The target was the bacterial protein PtsH: MTDYKILSRTTTIKNALGMHARPAAMIAKLALNATAAIWIGDGENRADASSIIDMLSLGCPKGYEVTLEAENEADMPILDSIKDIIDKGFGENLDG

The starting antibody Fv, with heavy (HC) and light (LC) chains each numbered sequentially: VH: QITLKESGPTLVKPTQTLTLTCTVSGFSLTGYVIHWIRQPPGKALEWLGVILPGGRKKYNAAFMSRLTITKDNSKNQVVLTMNNMDPVDTATYYCARLDIDKLVLDYWGQGTLVTVSS VL: DIQMTQSPSSLSASVGDRVTITCKASQDISAFLAWYQQKPGKAPKLLIYDASTRFTGVPDRFSGSGYGTDFTFTISSLQPEDIATYFCQQYISKPLTFGQGTKLEIK

Modelled complex:
Amino acid sequence: MTDYKILSRTTTIKNALGMHARPAAMIAKLALNATAAIWIGDGENRADASSIIDMLSLGCPKGYEVTLEAENEADMPILDSIKDIIDKGFGENLDG
Amino acid sequence: QITLKESGPTLVKPTQTLTLTCTVSGFSLTGYVIHWIRQPPGKALEWLGVILPGGRKKYNAAFMSRLTITKDNSKNQVVLTMNNMDPVDTATYYCARLDIDKLVLDYWGQGTLVTVSS
Amino acid sequence: DIQMTQSPSSLSASVGDRVTITCKASQDISAFLAWYQQKPGKAPKLLIYDASTRFTGVPDRFSGSGYGTDFTFTISSLQPEDIATYFCQQYISKPLTFGQGTKLEIK
């Protein structure tokens, strides 16, 4: 009936300190380039990836699985860039 | 030298539409973001809104029904349109540049006073 | 919306004095706080961002500190050219919000 496109990616928080101010700012900088909202969620709640305060409110410690969602197919490269920095632990220490 | 300059009418009658233009030089709008902020006389600065690099618009909820922000990268201009002006909208209007890497407003225009009165 | 409460609203000091201005946020803003200087009829100028980092070209006498909700801006030795209004601004969330300002005068 209608075309469905999977506009999401799943990844896991890898850095020892989790989603704190520096990671949230890194994500927000990428999300500013999006044409529509990009969301990061923990299965219960979600935050606009352009909102530092909303992402800090999620918490998301090391080991948490997060889902990244785009609202526009054109933003999938940005979603993948966000996933990449999460996968790399934001360039921070991974040892807890 | 980085500069921002607000231009437009300085006197507007109640119910009229305000249009202000922020003209920038010393940098390209393709790499930076322009915010609009105003300051009513004797009061704190109030953020109005922004058009983000990807085209998303974010407006202060208090003004969002009356605001439009657009940009023309080839003219180095960002335009604020505010409908249905009222005397309480009398303020100095500023445009300011966001540094995307630092997420801060690093350069501001000198501002333009807009008076709304009969 | 995050309210920024700044004090004092005005301040008189002598050249060479240490000047301190405070800014309080209504909720935790981490270190996402900037300080600006604005002289009458002039553009605001960014002095401090990330609560404590001086912007390029800002003299060493200007400094900032704080984290969370309580922030301090200091001029270590007041100079005549520092007459201005100073205000803080949070940038953790939109709408961006500002302190009402501190008018600084030389006595």

All structures and binding outcomes here were computed rather than measured.

The first candidate carried HC L52Y+P53V in CDR-H2, where both original residues rested against target Leu32. It came out ahead in the prediction and became the template. HC Tyr52 kept the Leu32 contact and hydrogen-bonded to target Ser50, which lost its bond to HC Lys58. The backbone of HC Val53 bonded to that of target Leu32, and HC Gly54 gained hydrogen bonds to target Asn33, Ala34 and Thr35. Replacing proline frees a backbone NH and may have let the loop settle, though the two mutations' contributions could not be separated.

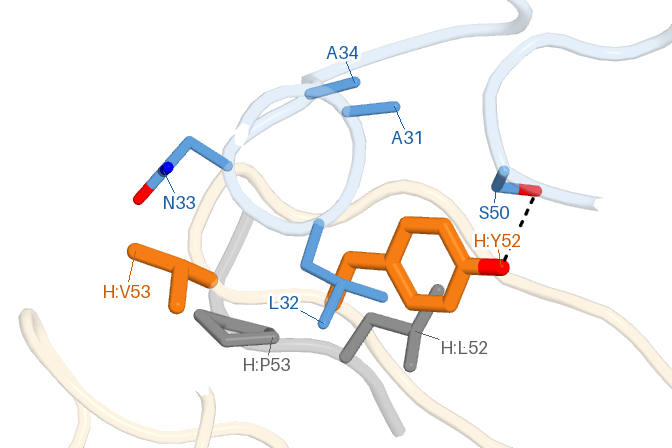
HC L52Y+P53V, with old side chains in gray, new ones in orange, and target Ala31, Leu32, Asn33, Ala34 and Ser50 in blue. Throughout, dashed lines are the polar contacts of just the one model drawn; a bond that most other predictions lack is treated as absent in the text.

LC S93I+K94N changed CDR-L3, where Ser93 lay against target Ile53 and Lys94 only grazed target Ser50. The predicted effect was strongly negative. No reliable binding arrangement emerged, so contacts could not show which mutation was responsible.

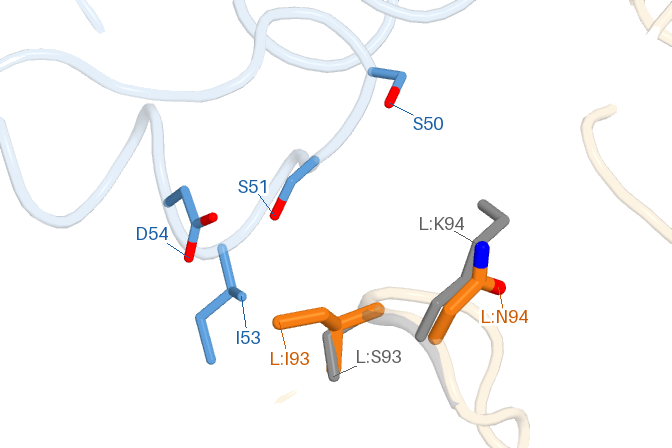
LC S93I+K94N beside target Ser50, Ser51, Ile53 and Asp54.

HC V53Y placed an aromatic ring on the residue whose backbone bonded to target Leu32. This candidate fell far behind the template in the prediction. The complex could not be modelled with confidence; possibly tyrosine was too bulky for a loop lying so close to the target.

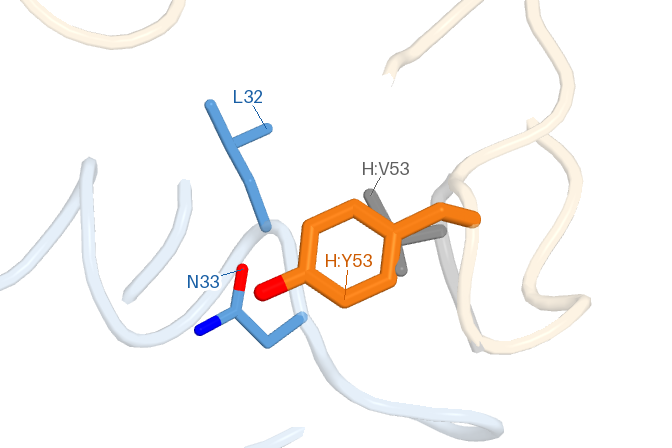
HC V53Y with target Leu32 and Asn33.

HC G55H added a side chain where glycine had made a backbone hydrogen bond with target Ala34. The modelled interaction got much weaker. HC His55 merely brushed target Thr35, HC Tyr52 lost its hold on target Ser50, and HC Val53 lost its bond to target Leu32. The spread of these losses suggested that the loop's shape depended on glycine's small size or backbone freedom.

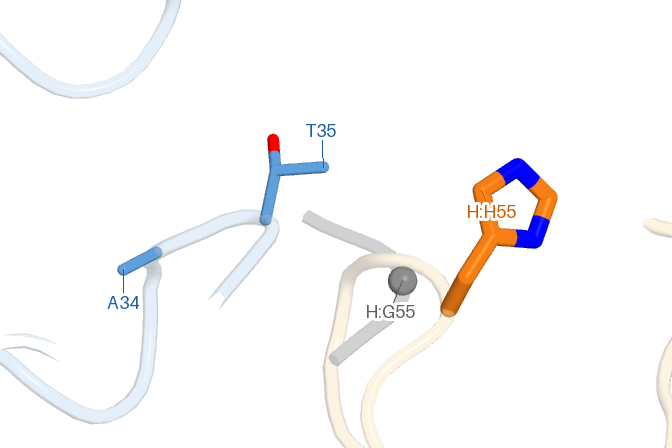
HC G55H next to target Ala34 and Thr35.

In CDR-L1, LC F32I replaced a ring that sat against target Ala21, Ala25 and Ile52. The prediction put this candidate far behind. It yielded no trustworthy pose, but a shorter, branched side chain may have been unable to span that nonpolar patch as phenylalanine did.

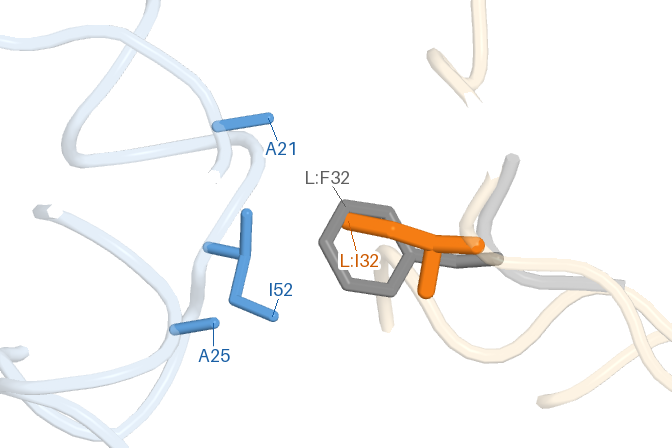
LC F32I with target Ala21, Ala25 and Ile52.

HC L103F enlarged a CDR-H3 residue that touched target Ala25 and Lys29. The predicted effect was large and negative. HC Phe103 reached target Ala28, Lys29, Leu32 and Ile52, but HC Tyr52 let go of target Ser50 and HC Gly54 lost its bond to target Asn33. The ring probably won its new contacts at the cost of unseating CDR-H2.

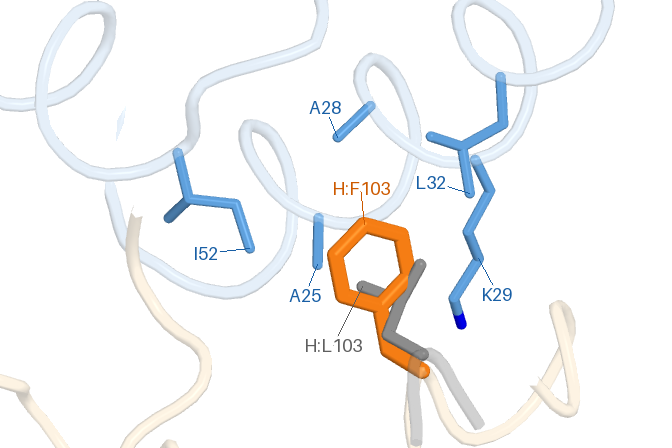
HC L103F among target Ala25, Ala28, Lys29, Leu32 and Ile52.

HC R56N + LC F32L altered both chains. HC Arg56 had made backbone bonds to target Ala34 and Thr35, lain along Thr35 to Ala37, formed a salt bridge with Asp48 and hydrogen-bonded to Ser50. LC Phe32 had covered target Ala21, Ala25 and Ile52. With both replaced, the modelled interaction weakened sharply. No dependable structure resulted, and lost packing at either site could have been the cause.

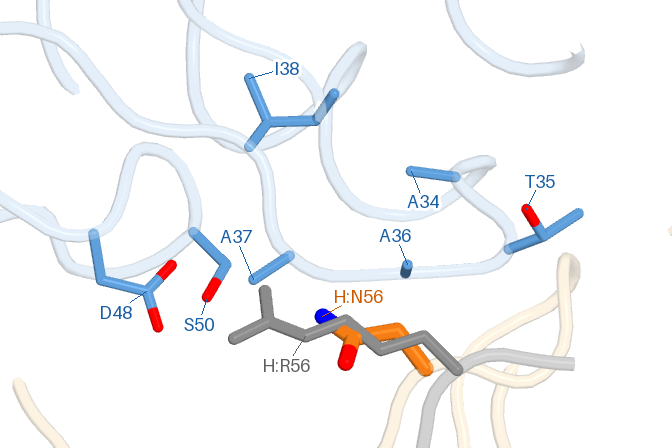
HC R56N with target Ala34 to Ile38, Asp48 and Ser50.

HC G55R+L98F replaced the glycine bonded to the backbone of target Ala34 and a CDR-H3 leucine that scarcely reached target Leu32. The pair came out far behind in the prediction, and the antibody's placement was uncertain. Losing the glycine may have been enough, as with HC G55H, but HC Phe98 could also have contributed.

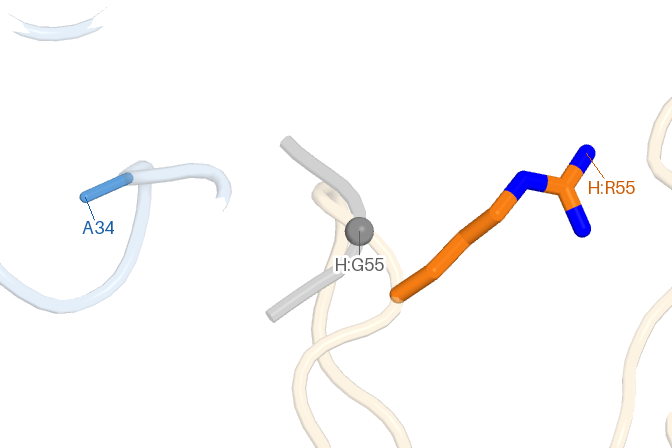
HC G55R near target Ala34.

HC R56S, on its own, shortened the residue that ran along target Ala34 to Ala37 and reached Asp48 and Ser50. Its predicted effect was strongly negative. There was no convincing pose to inspect, but small, polar serine plausibly offered too little surface to pack against this target loop.

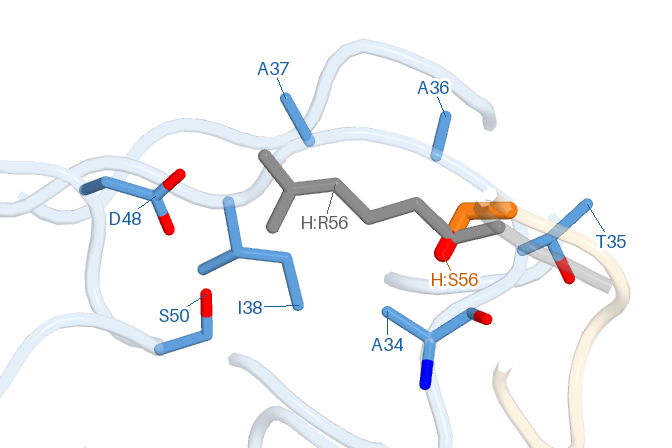
HC R56S laid onto the template's pose, with target Ala34 to Ile38, Asp48 and Ser50.

HC D101R reversed the charge of a CDR-H3 residue joined to target Lys29 by a backbone hydrogen bond. The modelled interaction got weaker. That bond survived, but HC Ile100 no longer leaned on target Lys29, and HC Gly54 lost its bond to target Thr35. A positive charge probably suited the lysine's surroundings less well than a negative one.

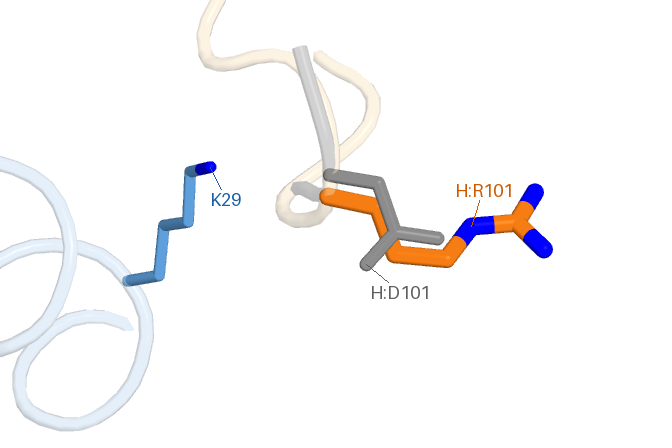
HC D101R beside target Lys29.

HC Y52F removed the hydroxyl from the tyrosine that contacted target Leu32 and hydrogen-bonded to Ser50. The predicted effect was positive, and this candidate became the template. HC Phe52 still touched target Leu32 and Ser50 and now met Ala31 as well. The hydrogen bond was evidently dispensable, perhaps because it did not repay the cost of taking a hydroxyl out of water.

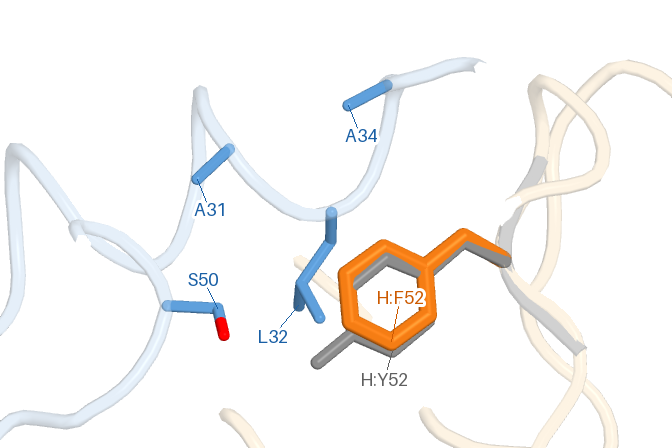
HC Y52F with target Ala31, Leu32, Ala34 and Ser50.

HC K58P replaced the CDR-H2 lysine that formed a salt bridge with target Asp48. It came out about level in the prediction, and the template kept its lysine. HC Pro58 made no consistent contact with the target, which suggested that this salt bridge added little, at least while HC Arg56 also paired with Asp48.

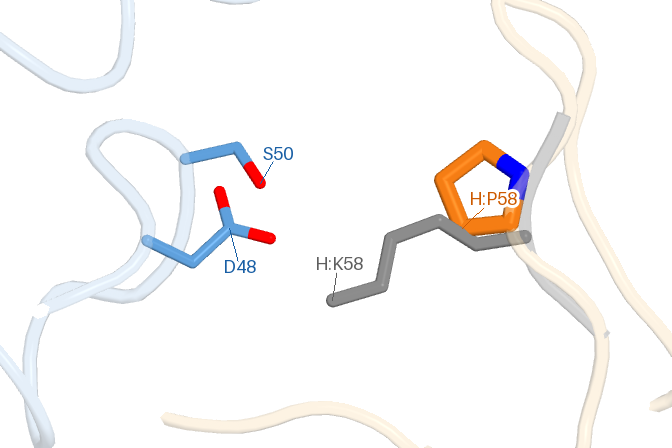
HC K58P with target Asp48 and Ser50.

HC R56L exchanged the arginine spanning target Ala34 to Ala37, Asp48 and Ser50 for a nonpolar residue. The modelled interaction got stronger, and the mutation joined the template. HC Leu56 kept the backbone bond to target Ala34 and nestled against Ala34, Thr35 and Ala36, giving up the links to Asp48 and Ser50. Taken with the serine result, this implied that the position mainly needed hydrocarbon bulk, which both leucine and the stem of arginine provide.

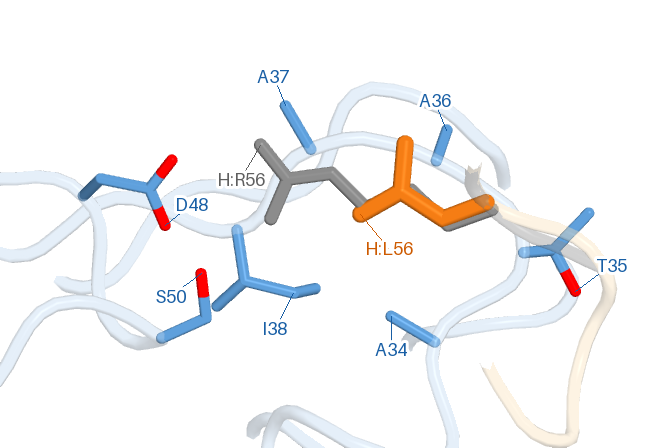
HC R56L alongside target Ala34 to Ile38, Asp48 and Ser50.

HC K58R swapped one positive residue for another at the salt bridge with target Asp48. This candidate came out behind in the prediction. HC Arg58 formed the same bridge, so the contacts did not explain the difference.

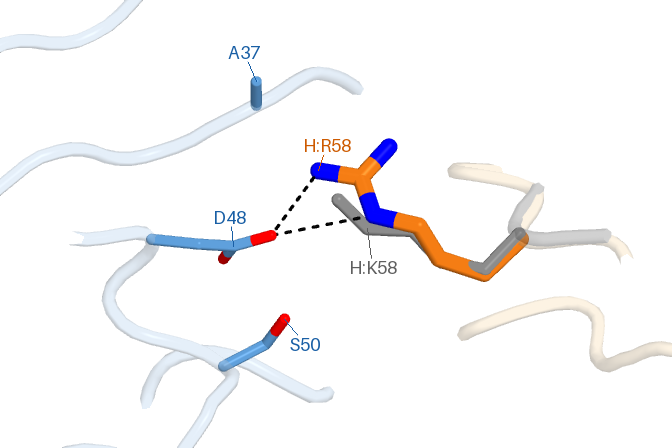
HC K58R near target Ala37, Asp48 and Ser50.

LC I92M changed a CDR-L3 residue that pressed against target Ile52 and Ile53 and bonded to the backbone of Ile53. The predicted effect was negative. LC Met92 touched both isoleucines and extended to target Leu56, but the backbone bond was gone. The stiffer, branched isoleucine may have held the main chain in a better position.

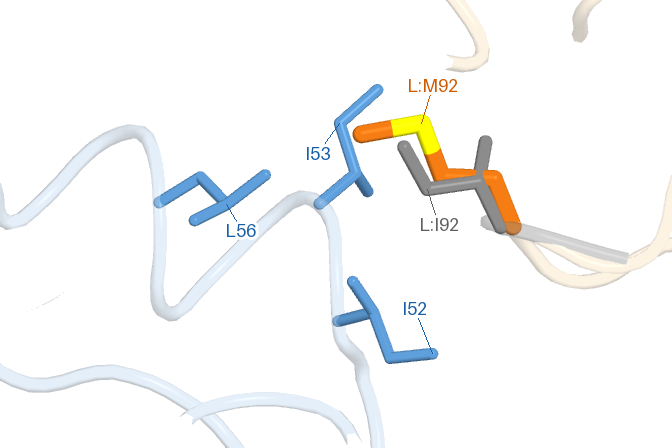
LC I92M with target Ile52, Ile53 and Leu56.

HC F52V put a small, branched side chain in place of the ring lying on target Ala31, Leu32 and Ser50. The modelled interaction weakened. HC Val52 reached only Leu32, and HC Gly54 lost its bonds to target Asn33 and Thr35. The ring therefore seemed both to cover the surface and to steady the neighbouring backbone.

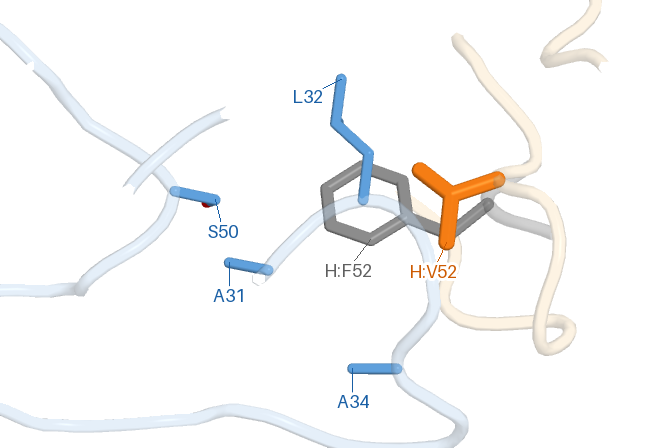
HC F52V beside target Ala31, Leu32, Ala34 and Ser50.

HC F52Q+L56R replaced that same ring and restored arginine where leucine had contacted target Ala34 to Ala36. The prediction placed it far behind the template. HC Gln52 touched only target Leu32, and HC Gly54 again lost its bonds to target Asn33 and Thr35, although HC Arg56 regained target Asp48 and Ser50. Given the earlier single mutations, both changes probably contributed.

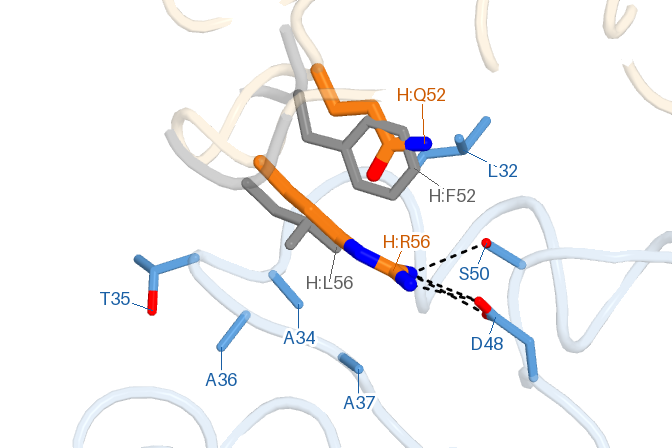
HC F52Q+L56R with target Leu32, Ala34 to Ala37, Asp48 and Ser50.

The best design overall carried HC L52F+P53V+R56L and came out far ahead of the starting Fv in the prediction, with a confidently modelled interface: VH: QITLKESGPTLVKPTQTLTLTCTVSGFSLTGYVIHWIRQPPGKALEWLGVIFVGGLKKYNAAFMSRLTITKDNSKNQVVLTMNNMDPVDTATYYCARLDIDKLVLDYWGQGTLVTVSS VL: DIQMTQSPSSLSASVGDRVTITCKASQDISAFLAWYQQKPGKAPKLLIYDASTRFTGVPDRFSGSGYGTDFTFTISSLQPEDIATYFCQQYISKPLTFGQGTKLEIK

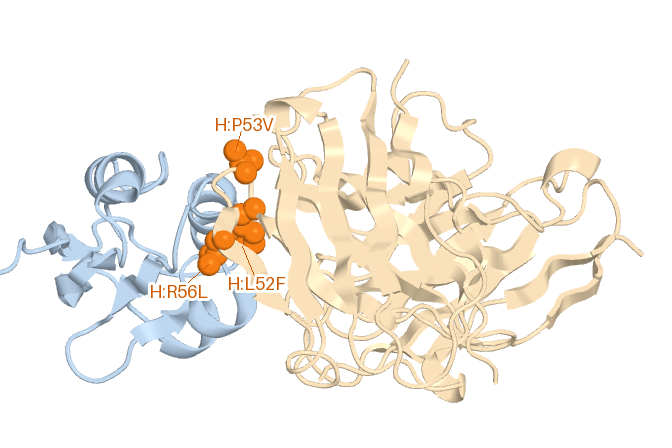
The whole final complex, with PtsH in pale blue, the Fv in pale orange, and side chains that differ from the start as orange spheres.

Against PtsH, the predictions favored a CDR-H2 whose backbone hydrogen-bonded along target Leu32 to Thr35, flanked by nonpolar side chains. That meant an aromatic ring at HC 52, preferably phenylalanine, glycine at HC 55, and leucine at HC 56, where packing appeared to matter more than charge. HC Val53 and Gly54 supplied backbone bonds, though valine was introduced only with another mutation and Gly54 was never varied. HC Lys58 paired with target Asp48, but proline did about as well while HC Arg56 was present.

Elsewhere, the predictions favored keeping HC Asp101 and Leu103 against the target helix bearing Ala25 and Lys29, the ring of LC Phe32 over target Ala21, Ala25 and Ile52, and LC Ile92 and Ser93 against target Ile53. They disfavored added bulk at HC 53, 55 or 103, loss of the ring at HC 52 or LC 32, a small polar residue at HC 56, and arginine at HC 58 or 101. Extra side-chain contacts brought no predicted gain when they came with the loss of backbone hydrogen bonds, as at HC 103 and LC 92.